# A minibinder against an ArnR1-like winged helix domain

The starting design is a helical minibinder of 93 residues, modelled against an ArnR1-like winged helix-turn-helix domain-containing protein from candidate division MSBL1. Every structure here is computed, and every change in binding is a prediction drawn from the modelled interface, not a measurement.

Target: MARSRCEIVSDILETVKNENDCKKTTIIRLANLDWDMASKYLNDLDKDGFLESFEDESKGNEVFELSKKGKLLLKSLKKIRKICTIL

Starting design: SVRELIDKLFELLEELSPAVYEAFEKALEKLQEGKMSPSEFTESVIEALREAGEDEAADAIEELLKKMDEDWAKIVIAAIVNTAVERYKEEQQ

This is the structural model for those sequences.
């Protein structure tokens, strides 16, 4: 059962919204991704300004948060769900 | 950069005429109901902007479609348009 790109993005953004100190491994697990998919999507979302990432100094793990625009994107994707059936 | 273009587009859609926002709202409704494809939605948004003389905003949308993956751009454009319509509707209350 293949998800659309829009559904995958929505699942990632929802995970980041709901999880404190959200790490890449958390996103992989909860958004049902593999490592390569997660790397590509997270890089694209960060590059476009929808995610912010921080490095945990003590552990070196990357932590993600939604930017202001990332919150707006998620809210909109949930409202205009039909776009997610195609893209 | 694509990030800067996205930021610019959010800003450009903040001060449009009521007629433009109403056209956007109707297009969003059709998109939500499956009566309009993402491509048709994007074209409708551009047309509404150009008809209202909002050429800078229309140009920004067209540039975004060229600079990022086209399908991803259509998702982002729909989200920005939805955000603008929601803001407009809140201001009417």
């Amino acid at each position: 059962m293949a998800r659309s790109r829009c559904e995958i993005v929505s699942d990632i953004l929802e995970t980041v919204k709901n999880e404190n100190d959200c790490k890449k491994t958390t996103i992989i697990r909860l958004a049902n991704l593999d490592w390569d998919m997660a790397s590509k999507y997270l890089n694209d979302l960060d590059k476009d300004g929808f995610l912010e990432s921080f490095e945990d100094e003590s552990k070196g793990n990357e932590v993600f948060e939604l930017s202001k625009k990332g919150k707006l994107l998620l809210k909109s994707l949930k409202k205009i769900r039909k776009i997610c059936t195609i893209l | 950069s694509v990030r800067e273009l996205i930021d610019k587009l959010f800003e450009l859609l903040e001060e449009l005429s009521p007629a433009v926002y109403e056209a956007f709202e109707k297009a969003l409704e059709k998109l939500q109901e499956g009566k309009m494809s993402p491509s048709e939605f994007t074209e409708s948004v551009i047309e509404a902007l150009r008809e209202a003389g909002e050429d800078e905003a229309a140009d920004a949308i067209e540039e975004l479609l060229k600079k990022m993956d086209e399908d991803w751009a259509k998702i982002v454009i729909a989200a920005i348009v939805n955000t603008a319509v929601e803001r407009y509707k809140e201001e009417q209350q």

Target residues are always marked as such, and all others belong to the binder. Helix 1 lays R3 against target D46, I6 against target F50, and D7 and F10 against target K69. Helix 5 sets W72 among target R5, V9, L45, F50 and L73, then runs past target S76. Helices 2 and 3 reach target I80, I83, I86 and L87. Each trial mutates the working design, the best so far, and is compared with it.

## Helices 1 and 5 and their neighbors

D7 forms a salt bridge with target K69, K74 grazes target I83 and L87, and V76 rests on target F50. With D7W, K74F and V76M, is binding tightened or loosened? Greatly loosened, by the look of the model. W7 meets the lysine without a salt bridge, M76 extends to target L73, and W72 leaves target F50. The longer methionine may crowd the tryptophan.

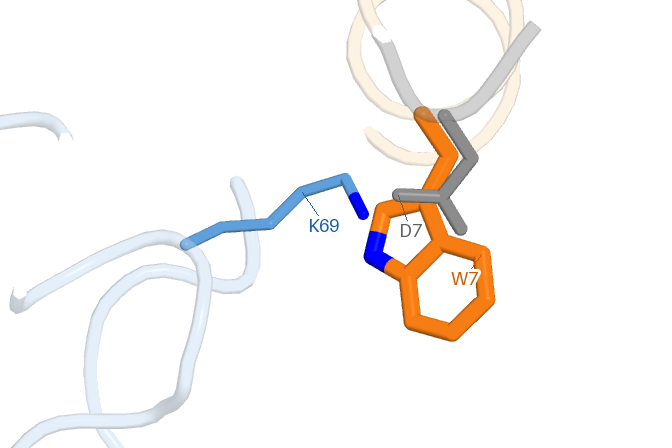
D7W beside target K69, with the old side chain in gray, the new one in orange and target residues in blue. In every panel, a dashed line is a polar contact in that particular model; the text counts only contacts that most of the models share.

R3 and D7 pair with target D46 and K69, while I75 contacts target C6, I83 and L87, and V76 target F50. Are R3L, D7V, I75V and V76I expected to increase affinity? No, a large decrease is expected. The variant has no reliable placement, so blaming the removal of the charged partners is only a guess.

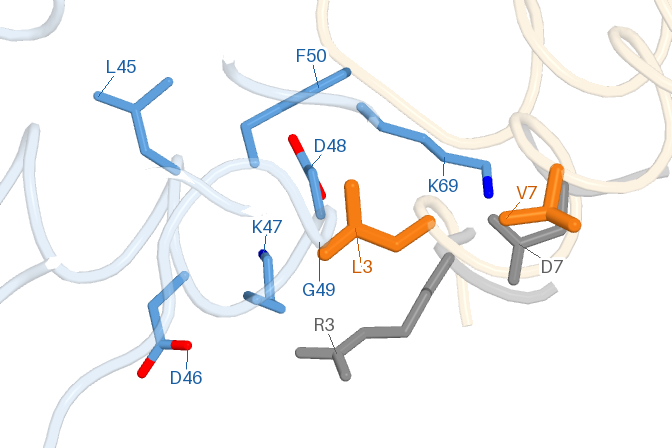
R3L and D7V, laid onto the earlier design's pose, near target D46, D48 and K69.

V2 brushes target D48, Q32 lies on target I80, and T83 touches target L72 and hydrogen-bonds to target S76. Should V2Y, Q32D and T83Y be avoided? Not necessarily; the prediction is neutral, and the working design stands. Y2 makes a backbone hydrogen bond with target D48, D32 only skims the target, and Y83 gives up the serine bond. Gains and losses may cancel.

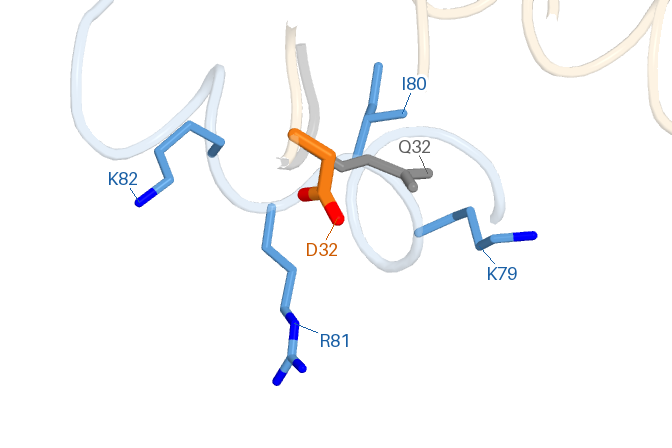
Q32D near target K79, I80, R81 and K82.

I6 sits on target F50 and F10 on target K69 and L72, while V2 grazes target D48 and K74 target I83 and L87. Do V2S, I6V, F10Y and K74Q make the binder stickier? Yes, it is predicted to be stickier, and this becomes the working design. S2 hydrogen-bonds to target D48, and the other mutated positions keep their partners. Elsewhere, M68 gains target D48 and N82 target I80. A hydroxyl suits an acidic neighbor, though no mutation can be credited alone.

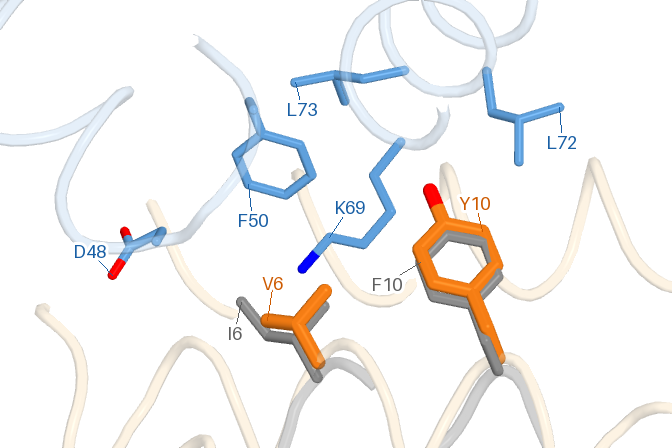
F10Y and I6V beside target F50, K69 and L72.

D7 pairs with target K69 and E86 with target K75 and K79, A79 makes a backbone hydrogen bond with target S76, and R87 has no steady partner. Do D7F, A79S, E86D and R87Y tighten or loosen binding? Seemingly neither, in the model, so none is kept. F7 lies against the lysine, S79 preserves the backbone bond, D86 retains only target K79, and Y87 skims target L72. The salt bridge at position 7 appears dispensable in this setting.

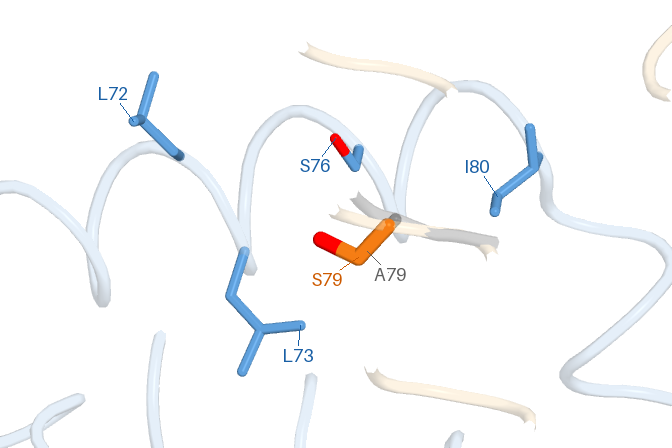
A79S near target L72, L73, S76 and I80.

Q32 now hydrogen-bonds to the backbone of target K79 and touches target I80, A78 grazes target I80 and I83, and D7 pairs with target K69. Are D7S, Q32E and A78R expected to raise affinity? No, a steep fall is expected. S7 hydrogen-bonds to the lysine, E32 shifts to target I83, and P38 and D71 lose contacts with target I83, I86 and L87. R78 may be too large and polar for this greasy patch.

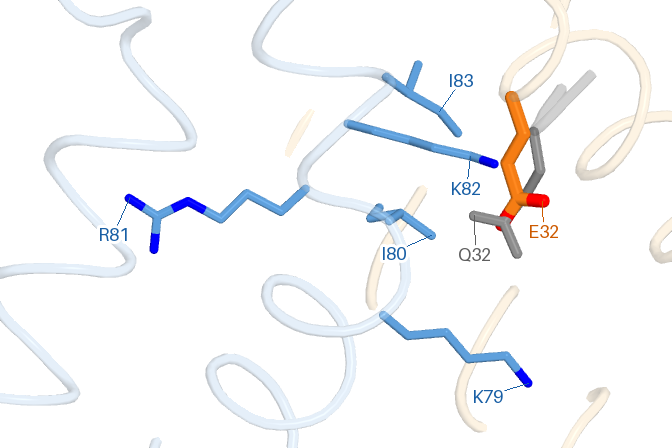
Q32E near target K79, I80 and I83.

S2 hydrogen-bonds to target D48, and E90 brushes target K75. R3 binds both the backbone and the charge of target D46 and lies over target D48 and G49. Should S2K, R3M and E90Q be avoided? As a set, yes; predicted binding drops sharply. K2 gains a salt bridge with target D48, but M3 keeps only target G49, and Q90 has no steady contact. Methionine cannot supply arginine's hydrogen bonds, a plausible cost.

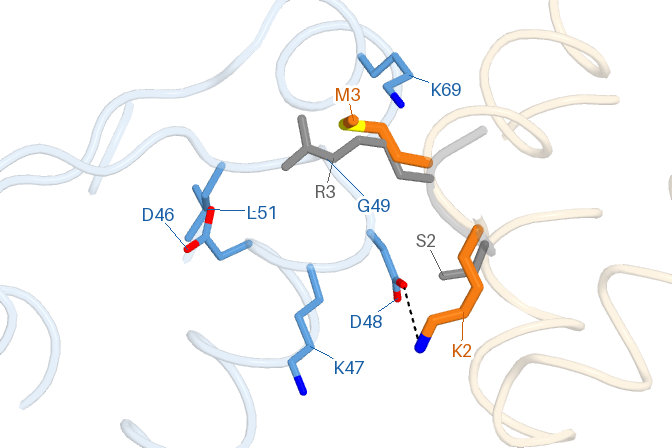
R3M and S2K near target D46, D48 and G49.

Y10 covers target K69 and L72, while L31 and G34 lightly touch target K82. Do Y10F, L31N and G34A make the binder stickier? No, it is modelled as far less sticky. F10 keeps only target K69, N31 meets target I83, and A34 has no steady partner. R3 leaves target D46 and nears the like charge of target K69, suggesting a less favorable seating of helix 1.

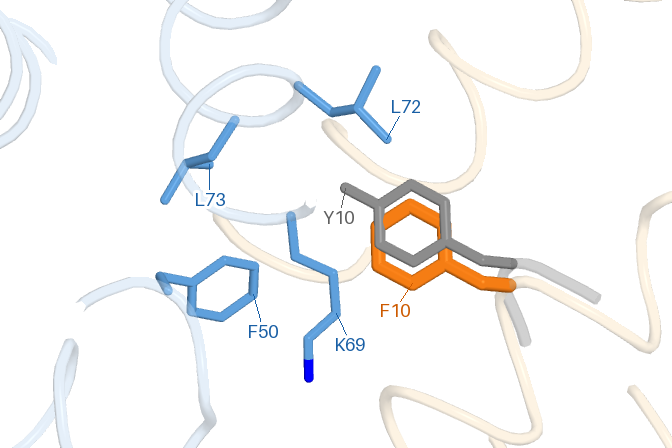
Y10F near target F50, K69, L72 and L73.

## The surface around target V9, L45 and F50

W72 contacts target R5, V9, L45 and F50 and hydrogen-bonds to target D48. Q32 holds target K79 and I80, G34 grazes target K82, and E86 pairs with target K75 and K79. With Q32H, G34Y, W72D and E86H, is binding tightened or loosened? Much loosened, the model suggests. No trustworthy pose emerges, although a small acid would be expected to suit the tryptophan's largely hydrophobic site poorly.

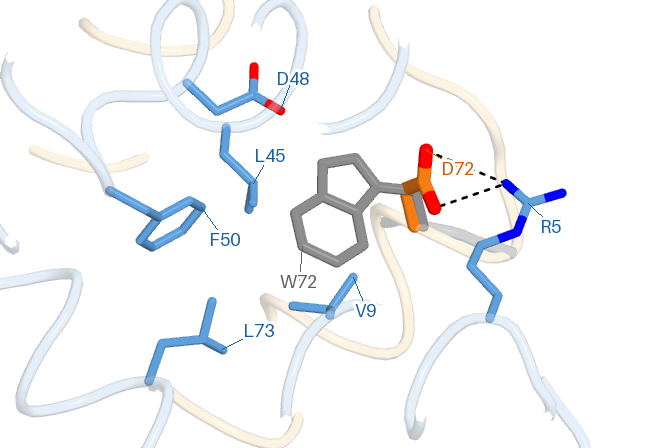
W72D with target R5, V9, L45, D48 and F50.

Beside W72 and its hydrophobic site, D69 pairs with target R5. N82 hydrogen-bonds to target S76, and E86 pairs with target K75 and K79. Are D69Q, W72D, N82L and E86D expected to increase affinity? No, a large decrease is expected. D72 takes over the salt bridge to target R5 but sits near the like charge of target D44. L82 loses the serine bond, and D86 keeps target K79. The new charge pair probably cannot replace the ring's packing.

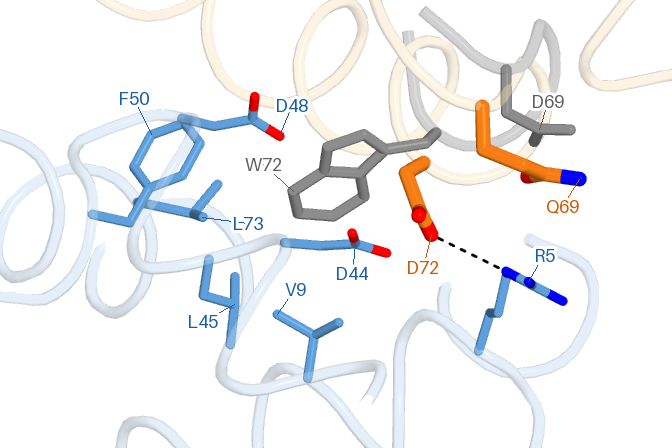
W72D and D69Q near target R5, D44, L45 and F50.

A52 and R87 have no steady target contacts, whereas W72 spans target V9, L45 and F50 and N82 bonds to target S76. Should A52G, W72M, N82H and R87Q be avoided? Together, yes; predicted binding drops. M72 keeps target V9 and L45 but loses target F50 and the bond to target D48. H82 touches target K79 and I80 without bonding to the serine. Methionine seems to fill the site only partly.

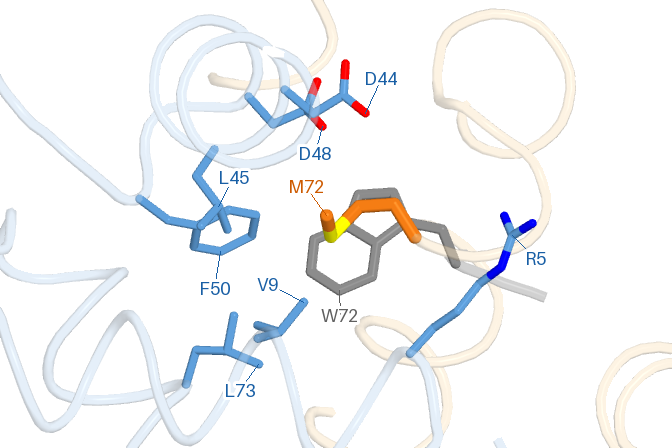
W72M with target V9, L45, D48 and F50.

L31 grazes target K82, P38 rests on target I83, I86 and L87, W72 bonds to target D48, and T83 bonds to target S76. Do L31I, P38L, W72F and T83M make the binder stickier? No, far less sticky by prediction. F72 retains much of the packing, but neither it nor M83 keeps its hydrogen bond. I31 meets target I83, which L38 only skims. Hydrophobic contact alone may not suffice.

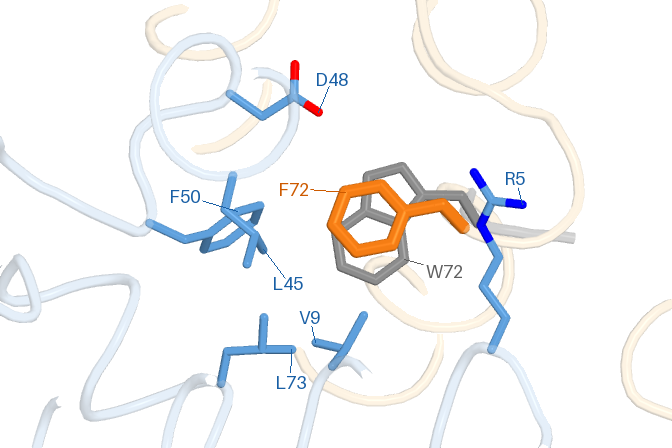
W72F with target V9, L45, D48 and F50.

## Across the binding face

R3 grips target D46, N82 contacts target S76 and I80, and R87 has no steady partner. Do R3Q, N82A and R87F tighten or loosen binding? They loosen it considerably in the model. Q3 bonds to the backbone of target K47 instead, A82 merely brushes target I80, and F87 finds no partner. Losing polar anchors on both helices is a likely explanation.

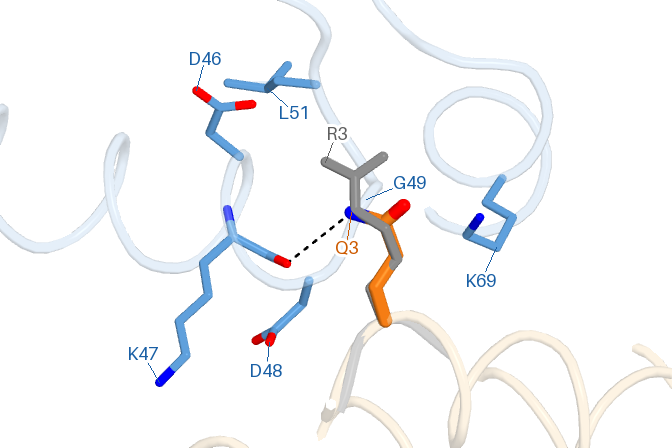
R3Q near target D46, K47, D48 and G49.

Y10 covers target K69 and L72, Q32 holds target K79 and I80, P38 rests on target I83, I86 and L87, and A79 lies against target S76. Are Y10E, Q32W, P38W and A79L expected to raise affinity? No, a large drop is expected. The variant cannot be placed with confidence. Added bulk at close contacts could be responsible, as could the loss of the tyrosine ring.

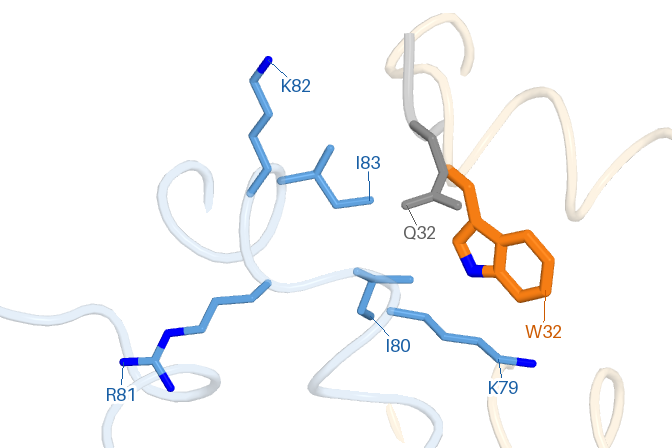
Q32W near target K79, I80, K82 and I83.

D7 and Y10 meet target K69, Y10 also covers target L72, L31 grazes target K82, and W72 spans target V9, L45 and F50. Should D7E, Y10M, L31Y and W72Y be avoided? As a group, yes; predicted binding falls steeply. E7 keeps the salt bridge, M10 loses target L72, and Y31 meets target I83. Y72 hydrogen-bonds to target D48 and the backbone of target D44 but leaves the hydrophobic residues, suggesting that polar bonds alone are not enough either.

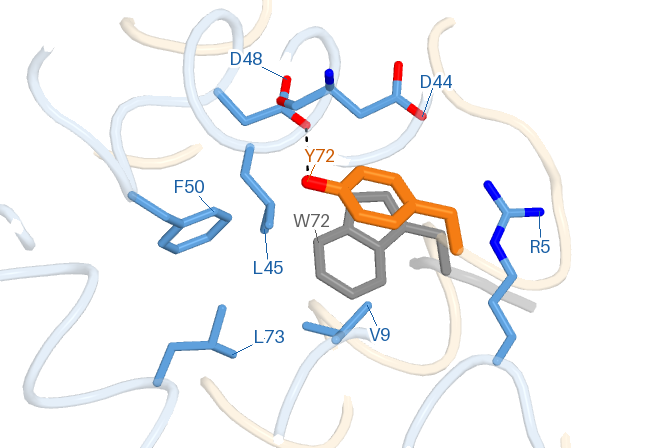
W72Y with target V9, D44, L45, D48 and F50.

Q32 holds target K79 and I80, D71 touches target L87, and N82 contacts target S76 and I80. Do Q32S, D71G and N82H make the binder stickier? Yes, it is predicted to be stickier, and all are kept. H82 preserves the hydrogen bond to target S76 and adds packing on target K79. S32 and L28 meet target I83, while G71 only grazes target R5. S2 and R3 gain bonds to target K47, although R3 loses its salt bridge. Removing an acid beside a leucine may help. N82H also appeared in a weaker variant, so its value may depend on context.

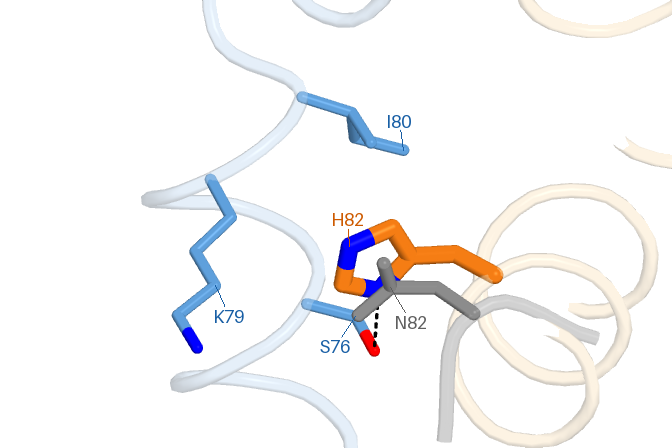
N82H beside target S76, K79 and I80.

## The whole interface

This last working design is the best overall. It carries V2S, I6V, F10Y, Q32S, D71G, K74Q and N82H, has a confidently modelled interface, and is predicted to bind better than the start.

Final design: SSRELVDKLYELLEELSPAVYEAFEKALEKLSEGKMSPSEFTESVIEALREAGEDEAADAIEELLKKMDEGWAQIVIAAIVHTAVERYKEEQQ

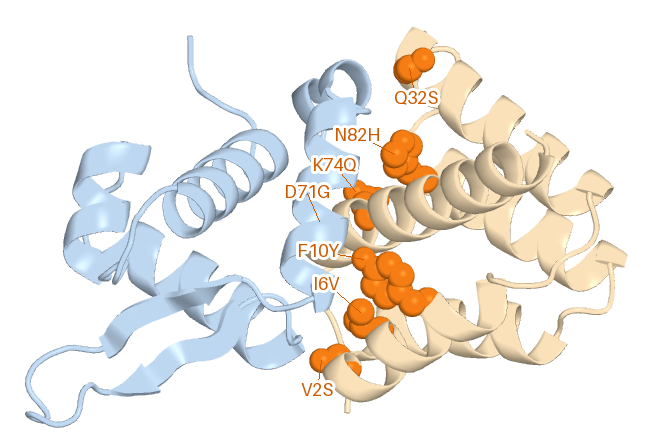
The final complex, with the target in pale blue, the binder in pale orange and side chains that differ from the start as orange spheres.

Mutations always came in groups, so single-position preferences are inferences. The predictions favor tryptophan at 72, which both covers target V9, L45 and F50 and hydrogen-bonds to target D48. Every variant replacing it fares worse. The same holds for R3, whose bond to the backbone of target D46 may matter more than its salt bridge.

On helix 1, they also favor serine at 2 and an aromatic ring at 10 over target K69 and L72. Compact hydrophobic residues at 6 and 76 suit target F50, and nonpolar L28, L31, P38 and I75 suit the patch of target I83, I86 and L87. Position 82 does best with a hydrogen-bonding partner for target S76. Acids at 7, 69 and 86 complement target K69, R5 and K79, though position 7 can do without its charge.

The predictions argue against charge at 72, trading away R3, and adding bulk at 38, 76 or 78.